# Side-chain choices in an antibody against a DUF1488 protein

The target is a DUF1488 domain-containing protein from Sphingobium, possibly just one domain of it. The binder is an antibody Fv.

Target sequence: MVGNLEVRWDTADNMGWDLQIHVNDGQSLLLALIHRTLIEKAAPHVDGDTLAKATAIRDRVEAAIASAYENGRFASVYEAGSAFVMHRGLQITAADF

Starting design: VH: QVQLVQSGAEVKKPGSSVKVSCKASGGIISRLVISWVRQAPGQGLEWMGWILSVKGSTNYAQKFQGRVIITADESSNTAYMELNSLKSEDTAVYYCAKDSKYIFLDDGTIRLLALDIWGQGTMVTVSS VL: DIVLTQTPLSLPVSLGDQASISCRSSQSPVDSNGSSFIHWYLQKPGQSPKLLIYKVSDRASGVPDRFSGSGSGTDFTLKISRVEAEDLGVYFCSQRDEGGRVTFGAGTKLELK

Predicted complex (target, then binder):
């Protein structure tokens, strides 16, 4: 099955407890949220912080995001930095890895 | 570009209350996470709590739970910190500050980063 | 609750010196309950605190590159490669718990000898 999700790794941001990454599904921009313990469990022998670990296993991370998307694990997310944004989130779970 | 301007200095008697204001410009107060932090003379920084008023969400430091009330008024674009039952050890400069970034989920989960913009501070003196 | 221990509490320097300030967290970021990040603030005399370094090592906007942050586990360091007069003041580290509550270190006063 050909996926149509674009995982925007240039947007990846470590918020301490979660790694967040923007995902384009061709219609909208979603915010994927991955608790750091899921990355730590998936990459137990990779040195570095959560972003370094996730980057080392990026194919697994992208598959987990696609799994969450296909299984409808959406959430409402309010994000503010310089601007206030409300968008759809994807909450990745252990089942998606 | 966001600026935070606080109300002027206050002198209070023990047992009274104080309400310090923090007016935002260049941003909408209800969409900011506003923290209150105090500093007694010659002492360090002590976090008191934060508000995200668009979501009706507050979090208070345990030390101040029951004495502090943090609110915001969207029409005046102003946050407030009220501290009740004042004691001489509440003499301090009170700062408001905004978070640089947050993520808020509809289950109440919040992720916060650092305090990037601070008000100028409000001296509150509690003396008999 | 998180406790942040800063050392030294006072750091006398000459202009041009390298300075190093330590912050130790009572909670490890690698624990299941560990804290996320250390942030650093500078409070110059008579001024509000200003964000200097966030996420351990990222410089805030307008912060010169003579400031660097590092660390892992429970031990974190702020370094100033060449102290200038405008760097004098009190440095605070901070950390948040998962619920977003904030702890500050006691501060390190950077002052002239």
């Amino acid at each position: 099955m050909v996926g149509n999700l674009e995982v925007r790794w240039d947007t990846a941001d470590n918020m301490g407890w979660d790694l967040q990454i923007h995902v384009n599904d061709g219609q909208s921009l979603l915010l994927a949220l991955i608790h750091r313990t899921l990355i730590e469990k998936a990459a137990p022998h990779v040195d570095g912080d959560t972003l370094a670990k996730a980057t080392a296993i990026r194919d697994r991370v992208e598959a987990a995001i696609a799994s969450a998307y296909e299984n409808g694990r959406f959430a409402s997310v309010y994000e503010a930095g310089s601007a206030f944004v409300m968008h759809r989130g994807l909450q990745i779970t252990a089942a998606d890895f | 570009q966001v600026q935070l301007v606080q109300s002027g200095a206050e002198v209070k008697k023990p047992g009274s209350s104080v309400k310090v204001s923090c007016k935002a410009s260049g941003g909408i107060i209800s969409r900011l996470v506003i923290s209150w932090v105090r500093q007694a003379p010659g002492q360090g920084l002590e976090w008191m709590g934060w508000i995200l008023s668009v979501k009706g969400s507050t979090n208070y430091a345990q030390k101040f739970q029951g004495r502090v009330i943090i609110t915001a008024d969207e029409s005046s674009n102003t946050a407030y910190m009220e501290l009740n039952s004042l004691k001489s050890e509440d003499t301090a400069v009170y700062y408001c500050a905004k978070d640089s970034k947050y993520i808020f989920l509809d289950d109440g989960t919040i992720r916060l980063l650092a305090l990037d913009i601070w008000g100028q501070g409000t001296m509150v003196t509690v003396s008999s | 609750d998180i406790v942040l221990t800063q050392t030294p509490l006072s750091l006398p320097v000459s202009l041009g010196d390298q300075a190093s300030i330590s912050c130790r967290s009572s909670q490890s970021p690698v624990d299941s309950n560990g804290s996320s990040f250390i942030h650093w603030y500078l409070q110059k005399p008579g001024q509000s605190p200003k964000l200097l370094i966030y996420k351990v090592s990222d410089r805030a906007s307008g912060v010169p590159d003579r400031f660097s942050g590092s660390g892992s586990g429970t031990d974190f360091t702020l370094k100033i490669s060449r102290v200038e007069a405008e760097d004098l003041g009190v440095y605070f580290c901070s950390q948040r718990d998962e619920g977003g509550r904030v702890t500050f270190g006691a501060g390190t006063k950077l002052e002239l000898k």

The site on the target spans strand residues including Asp18, Gln20, Leu33 and Ser76 through Ala80, the loop from Asp13 to Trp17, and helical Arg36. Numbering is sequential along each chain and follows no antibody scheme.

All structures and binding effects described here come from computation, not measurement. Each variant is compared with the template, the best design so far, which is initially the starting design.

## 1. Heavy-chain S100T/F104Y

In CDR-H3, Ser100 grazes target Ala80 and Gly81, while Phe104 forms a backbone-to-backbone hydrogen bond with target Tyr78. What do an added methyl and an added hydroxyl do?

Result: Predicted affinity is about the same, and the template stays. Thr100 remains peripheral, and Tyr104 keeps the backbone bond while adding packing on Tyr78. Such a bond involves no side-chain atoms, which may explain the tolerance.

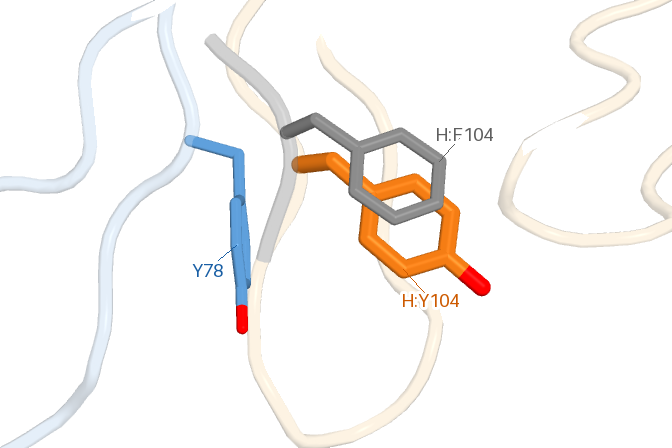
Heavy-chain F104Y beside target Tyr78, with the old side chain gray, the new one orange and target residues blue. The close-ups each come from a single predicted structure, whose polar contacts are dashed; the description keeps to bonds found in a majority of the models.

## 2. Heavy-chain Y102F/R111I

In CDR-H3, Tyr102 packs on target Ala80 and pairs with its backbone. Arg111 packs on target Trp17 and forms a salt bridge with Asp18. How do less polar replacements fare?

Result: The pair is predicted to weaken binding and is dropped. Phe102 keeps the Ala80 contacts and reaches target Phe84. Ile111 packs on target Met15 and Asp18, without the salt bridge or the Trp17 contact. Those losses are a plausible cause, though this variant alone cannot separate the replacements.

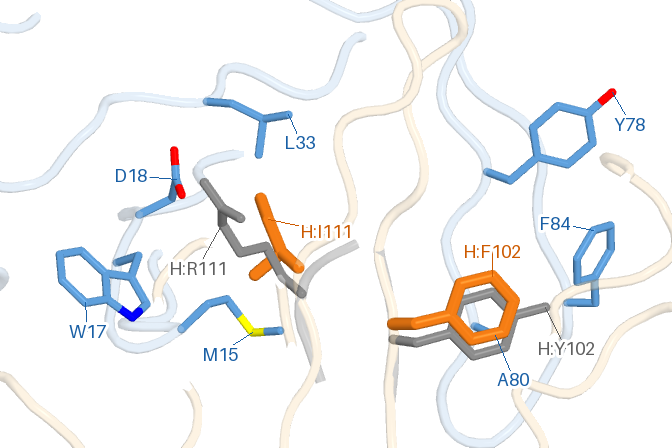
Heavy-chain Y102F/R111I with target Met15, Trp17, Asp18, Ala80 and Phe84.

## 3. Heavy-chain R111P/L112P

Next to Arg111 and its contacts with target Trp17 and Asp18, Leu112 only brushes target Met15. What happens with proline at both positions?

Result: The modelled interaction gets much weaker, so the template stands. The variant cannot be placed reliably on the target, leaving its contacts unknown. Proline restricts the backbone and lacks an amide hydrogen, so it may distort CDR-H3 as well as removing the arginine's charge.

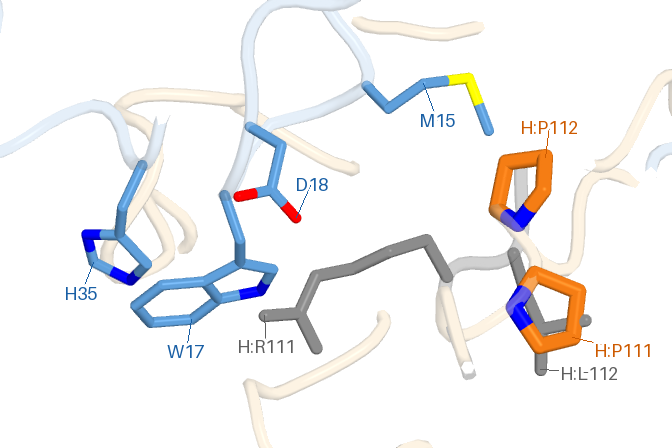
Heavy-chain R111P/L112P laid onto the earlier design's pose, near target Met15, Trp17 and Asp18.

## 4. Heavy-chain R31M

Arg31 in CDR-H1 packs on target Phe84. How does an uncharged methionine compare?

Result: The replacement is predicted to be harmless, but is not adopted. Met31 also packs on Phe84, suggesting that this contact depends more on a long side chain than on charge.

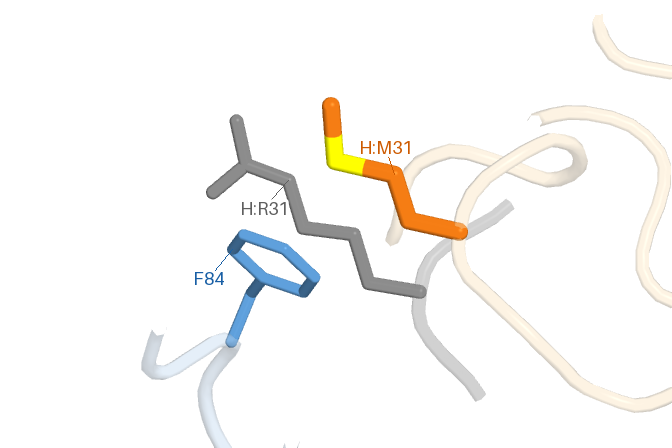
Heavy-chain R31M beside target Phe84.

## 5. Light-chain G34R

Gly34 in CDR-L1 hydrogen-bonds through its backbone to target Arg36. What follows from adding a long, positive side chain?

Result: Predicted affinity hardly moves, and glycine stays. Arg34 loses the bond and only skims target Trp17 and Arg36. The position apparently has room for a side chain, but this one finds no useful partner.

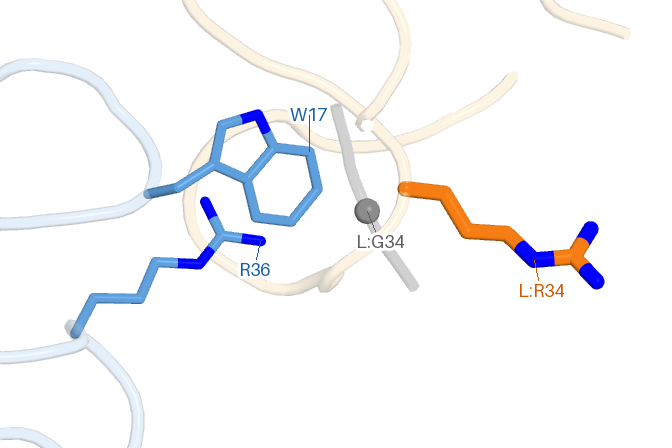
Light-chain G34R near target Trp17 and Arg36.

## 6. Light-chain S35M/D97L

Ser35 in CDR-L1 lies at the fringe of target Trp17 and Arg36, and Asp97 in CDR-L3 at the fringe of Trp17. What do hydrophobic replacements do here?

Result: The modelled interaction is essentially unchanged, as is the template. Both new residues remain marginal, and light-chain Glu98 stops packing on Trp17. Hydrophobic groups probably offer little unless they are buried against the target.

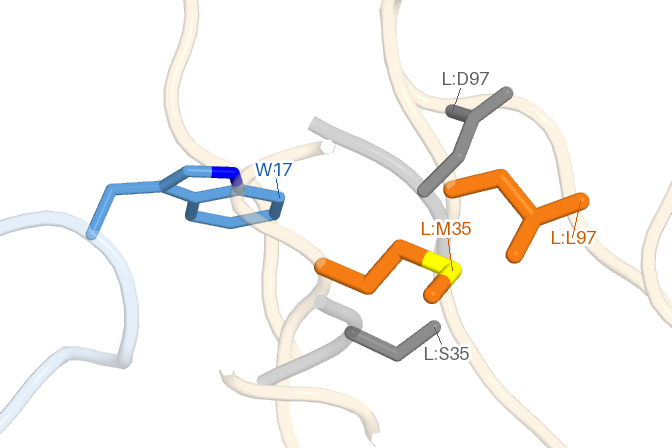
Light-chain S35M/D97L near target Trp17.

## 7. Heavy-chain R31N/R111P

Arg31 rests on target Phe84, while Arg111 engages target Trp17 and Asp18. How does the binder respond to asparagine and proline in their places?

Result: Predicted affinity decreases sharply, no dependable binding pose emerges, and the variant is set aside. R111P, shared with variant 3, is the likelier cause, although it is never tested alone.

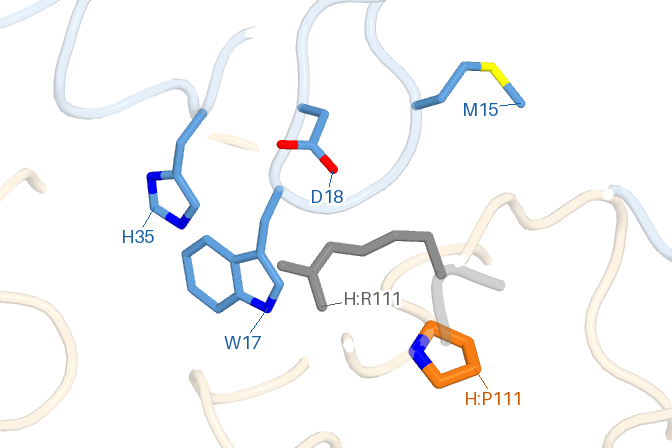
Heavy-chain R111P near target Met15, Trp17 and Asp18.

## 8. Heavy-chain Y102F

Tyr102 packs on target Ala80 and bonds to its backbone. What does removing only the hydroxyl do?

Result: This is predicted to be harmless, and the template keeps tyrosine. Phe102 preserves both contacts and adds target Phe84, while light-chain Ser35 gains a hydrogen bond to target Arg36, all without a clear benefit. The hydroxyl seems dispensable, which points to R111I as the liability in variant 2.

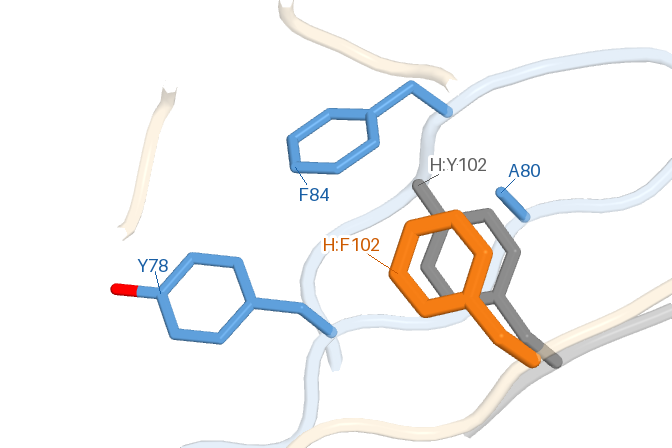
Heavy-chain Y102F with target Tyr78, Ala80 and Phe84.

## 9. Light-chain G34T

Gly34 offers target Arg36 a backbone hydrogen bond. How does a short, branched threonine compare?

Result: Predicted affinity increases, and this variant becomes the template. Thr34 makes the same bond, so the contacts do not explain the gain. Branching at the beta carbon limits backbone freedom and may steady CDR-L1 in a suitable shape.

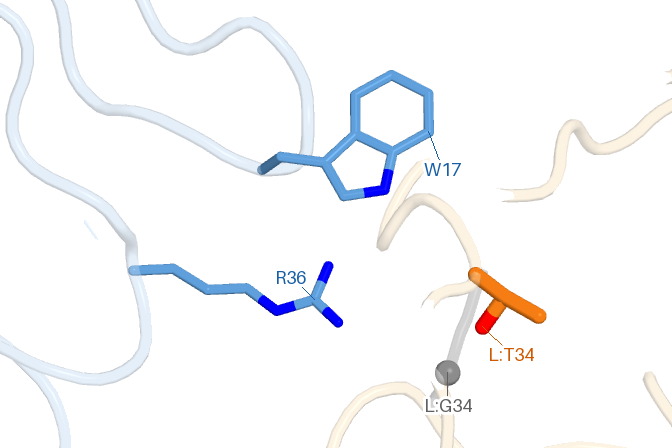
Light-chain G34T near target Trp17 and Arg36.

## 10. Heavy-chain I103T/L113K

In CDR-H3, Ile103 packs on target Met15, Gln20 and Glu79, and Leu113 on Met15. What happens when both become polar?

Result: The pair is predicted to strengthen binding, and both replacements enter the template. Thr103 hydrogen-bonds to Gln20 and packs on it, Val77 and Glu79. Lys113 keeps the Met15 contact and adds a salt bridge with target Asp13. Heavy-chain Leu105 also reaches target Gln91. Each replacement appears to match a polar partner, but their separate shares are unknown.

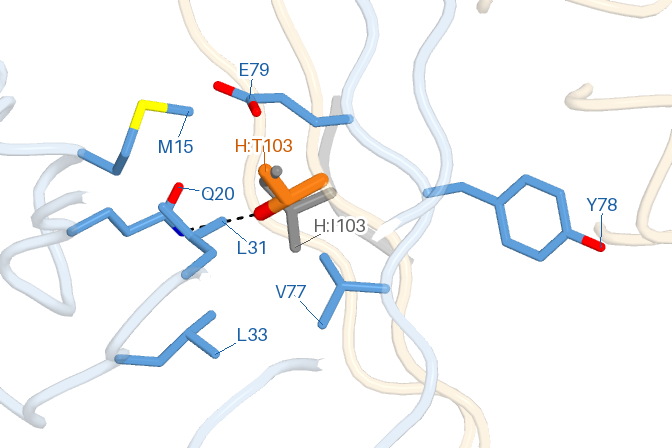
Heavy-chain I103T/L113K is represented by I103T, shown with target Met15, Gln20, Val77 and Glu79.

## 11. Heavy-chain R31W/T103F

Arg31 packs on target Phe84. Thr103 hydrogen-bonds to target Gln20 and lies against Val77 and Glu79. How do aromatic replacements fare?

Result: The modelled interaction gets weaker, and neither is kept. Trp31 still packs on Phe84, while Phe103 adds target Met15 but cannot make the Gln20 bond. Heavy-chain Lys55 loses its hydrogen bond to target Tyr78, and heavy-chain Lys101 its salt bridge with target Asp13. The added bulk may disturb these polar contacts, though either ring could be responsible.

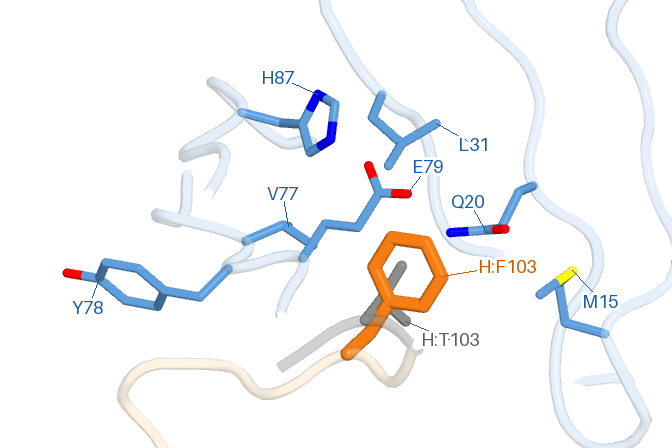
Heavy-chain T103F with target Met15, Gln20, Val77 and Glu79.

## 12. Light-chain S35N

Ser35 now packs on target Trp17. What does a somewhat larger polar residue change?

Result: Predicted affinity stays level, and serine remains. Asn35 leaves Trp17 and makes only glancing contact with target Gly16, Arg36 and Glu40. The serine's packing probably contributes little.

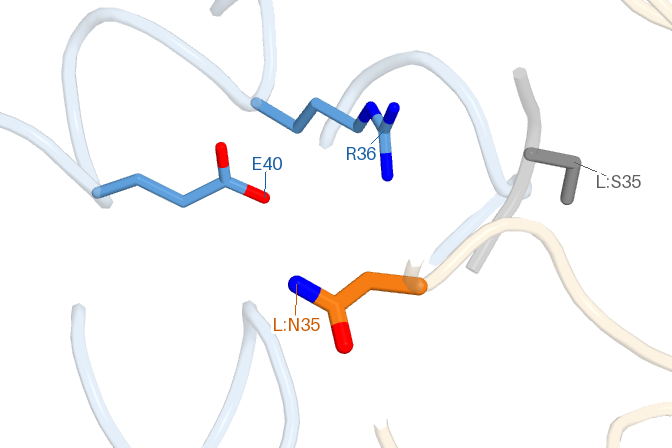
Light-chain S35N near target Arg36 and Glu40, with the old binder laid onto the new pose.

## 13. Heavy-chain D106E and light-chain S36I

Heavy-chain Asp106 packs on target Ser76 and bonds to its backbone through both main chain and side chain. Light-chain Ser36 grazes target Gly16 and Arg36. What is the effect of enlarging both?

Result: Together they are predicted to be harmless, and the template is unchanged. Glu106 keeps the backbone pairing and packing but loses the side-chain bond. Ile36 packs on target Trp17 and Arg36. The loss and gain may cancel, or both may be minor.

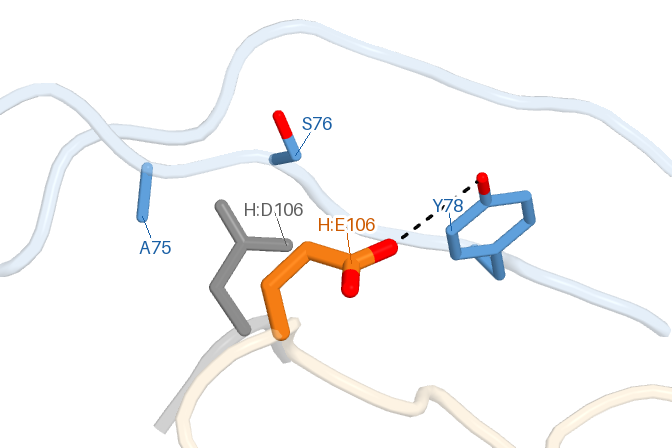
Heavy-chain D106E with target Ala75, Ser76 and Tyr78.

## 14. Heavy-chain Y102M and light-chain T34F

Heavy-chain Tyr102 pairs with and packs on target Ala80. In this template, light-chain Thr34 only brushes target Trp17 and Arg36. What happens when one position loses a ring and the other gains one?

Result: The combination is predicted to be harmful and is dropped. Both positions keep their contacts, while heavy-chain Leu105 stops packing on target Val77. The contacts explain little. Losing either the ring at 102 or the beta branch at 34 might alter a loop's shape.

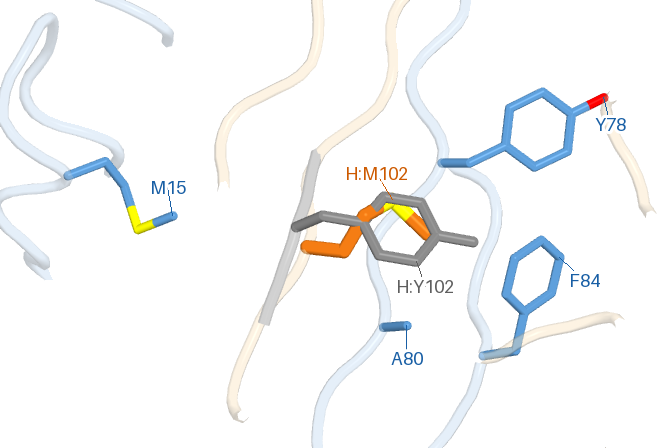
Heavy-chain Y102M with target Tyr78, Ala80 and Phe84.

## 15. Heavy-chain F104Y and light-chain T34I

Heavy-chain Phe104 pairs with the backbone of target Tyr78, and light-chain Thr34 sits loosely by target Trp17 and Arg36. What results from adding a hydroxyl to one and swapping the other's for a hydrocarbon group?

Result: The modelled interaction gets stronger, and this variant becomes the template. Tyr104 keeps its pairing, and the Ile34 backbone bonds to Arg36. Light-chain Asn33 and Ser36 gain hydrogen bonds to target His35 and Gly16 respectively, although heavy-chain Arg111 stops packing on target Asp18 and light-chain Glu98 leaves Trp17. A better-seated CDR-L1 is a plausible reason, especially as variant 1 shows no gain with F104Y, but neither replacement is isolated.

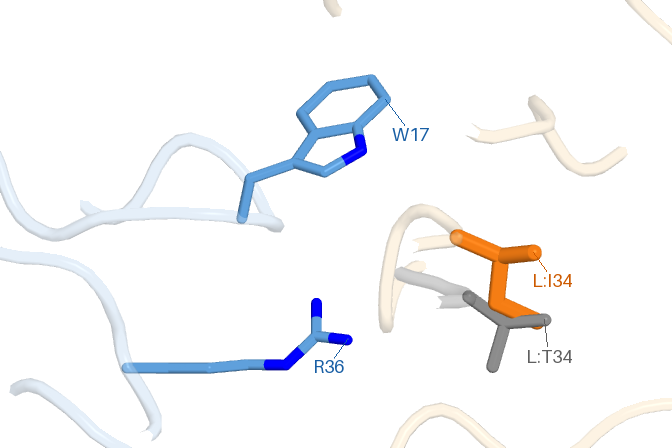
Light-chain T34I near target Trp17 and Arg36.

## 16. Heavy-chain Y102I and light-chain S35F

Heavy-chain Tyr102 holds target Ala80 by packing and backbone pairing, and light-chain Ser35 packs on target Trp17. How do isoleucine and phenylalanine fare in these places?

Result: Predicted affinity decreases greatly, and the template stands. Ile102 keeps Ala80 and adds target Tyr78, while Phe35 spreads over target Trp17, His35, Arg36 and Thr37. However, light-chain Pro29 and Asn33 lose their hydrogen bonds to Arg36 and His35, and heavy-chain Thr103 leaves target Glu79. Phe35 may crowd CDR-L1, or position 102 may need its ring.

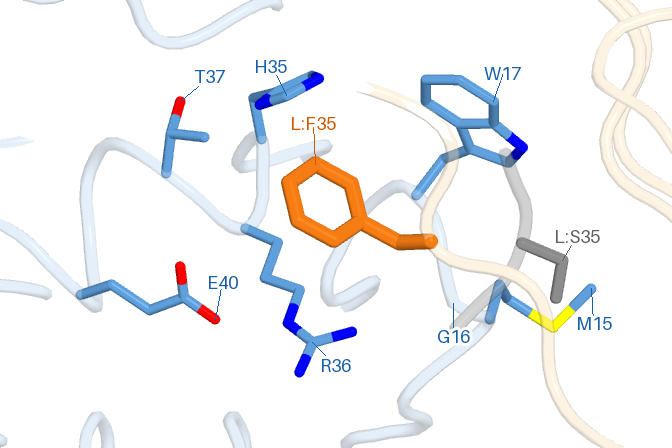
Light-chain S35F with target Trp17, His35, Arg36 and Thr37.

## 17. Heavy-chain L105Y

Leu105 in CDR-H3 packs on target Leu33, Val77 and Gln91. What does a larger side chain with a polar tip do?

Result: The replacement is predicted to weaken binding severely and is not kept. Tyr105 hydrogen-bonds to target Asp18 and Gln20 and still touches Leu33, but leaves Val77 and Gln91. Heavy-chain Thr103 loses its packing on target Glu79, and light-chain Asn33 its bond to target His35. The new bonds apparently cannot make up for leucine's fit on this largely hydrophobic patch.

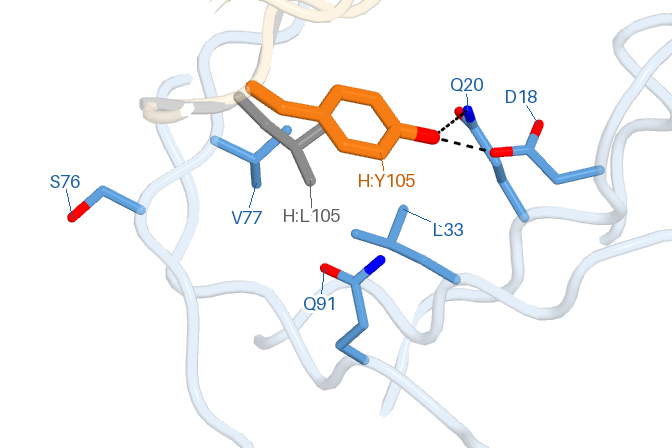
Heavy-chain L105Y with target Asp18, Gln20, Leu33, Val77 and Gln91.

## The final design and the target's preferences

Variant 15 is the best overall, carrying heavy-chain I103T/F104Y/L113K and light-chain G34I. Its predicted binding is much stronger than the starting design's, and its interface is modelled with confidence.

Final design: VH: QVQLVQSGAEVKKPGSSVKVSCKASGGIISRLVISWVRQAPGQGLEWMGWILSVKGSTNYAQKFQGRVIITADESSNTAYMELNSLKSEDTAVYYCAKDSKYTYLDDGTIRLKALDIWGQGTMVTVSS VL: DIVLTQTPLSLPVSLGDQASISCRSSQSPVDSNISSFIHWYLQKPGQSPKLLIYKVSDRASGVPDRFSGSGSGTDFTLKISRVEAEDLGVYFCSQRDEGGRVTFGAGTKLELK

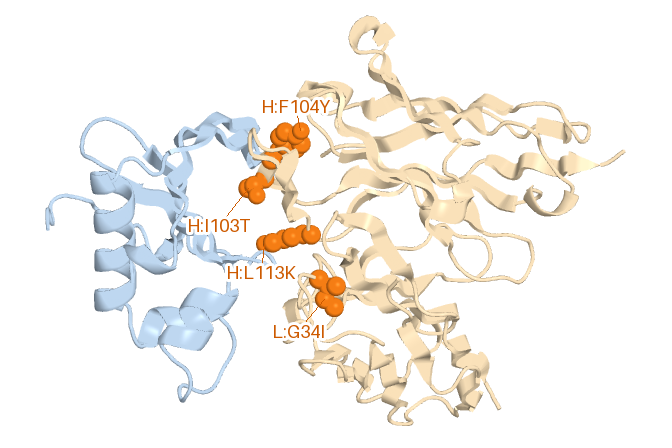
The final complex, with the target pale blue, the binder pale orange and side chains that differ from the start as orange spheres.

The predictions favor a CDR-H3 whose heavy-chain positions 102, 104 and 106 pair with the backbone of target Ala80, Tyr78 and Ser76. Tyrosine or phenylalanine suits 102 and 104, and leucine suits 105, against target Leu33 and Val77. The favored polar set is Thr103 at target Gln20 together with Lys113 at target Asp13, which heavy-chain Lys101 and light-chain Lys55 also engage. Heavy-chain Arg111 is worth keeping beside target Trp17, even though its salt bridge is absent from the final model.

In the light chain, the predictions favor a beta-branched residue at 34 and a small polar one at 35, within a loop that hydrogen-bonds to target Gly16, Trp17, His35 and Arg36, while Phe37 packs on the target's Met15 loop.

The clearest things to avoid are tyrosine at heavy-chain 105 and proline or isoleucine at heavy-chain 111. Combinations that remove the ring at heavy-chain 102, or put large rings at heavy-chain 31 and 103 or light-chain 34 or 35, are also disfavored, though individual blame is uncertain. Extra contacts alone do not ensure higher predicted affinity, particularly when existing ones are displaced.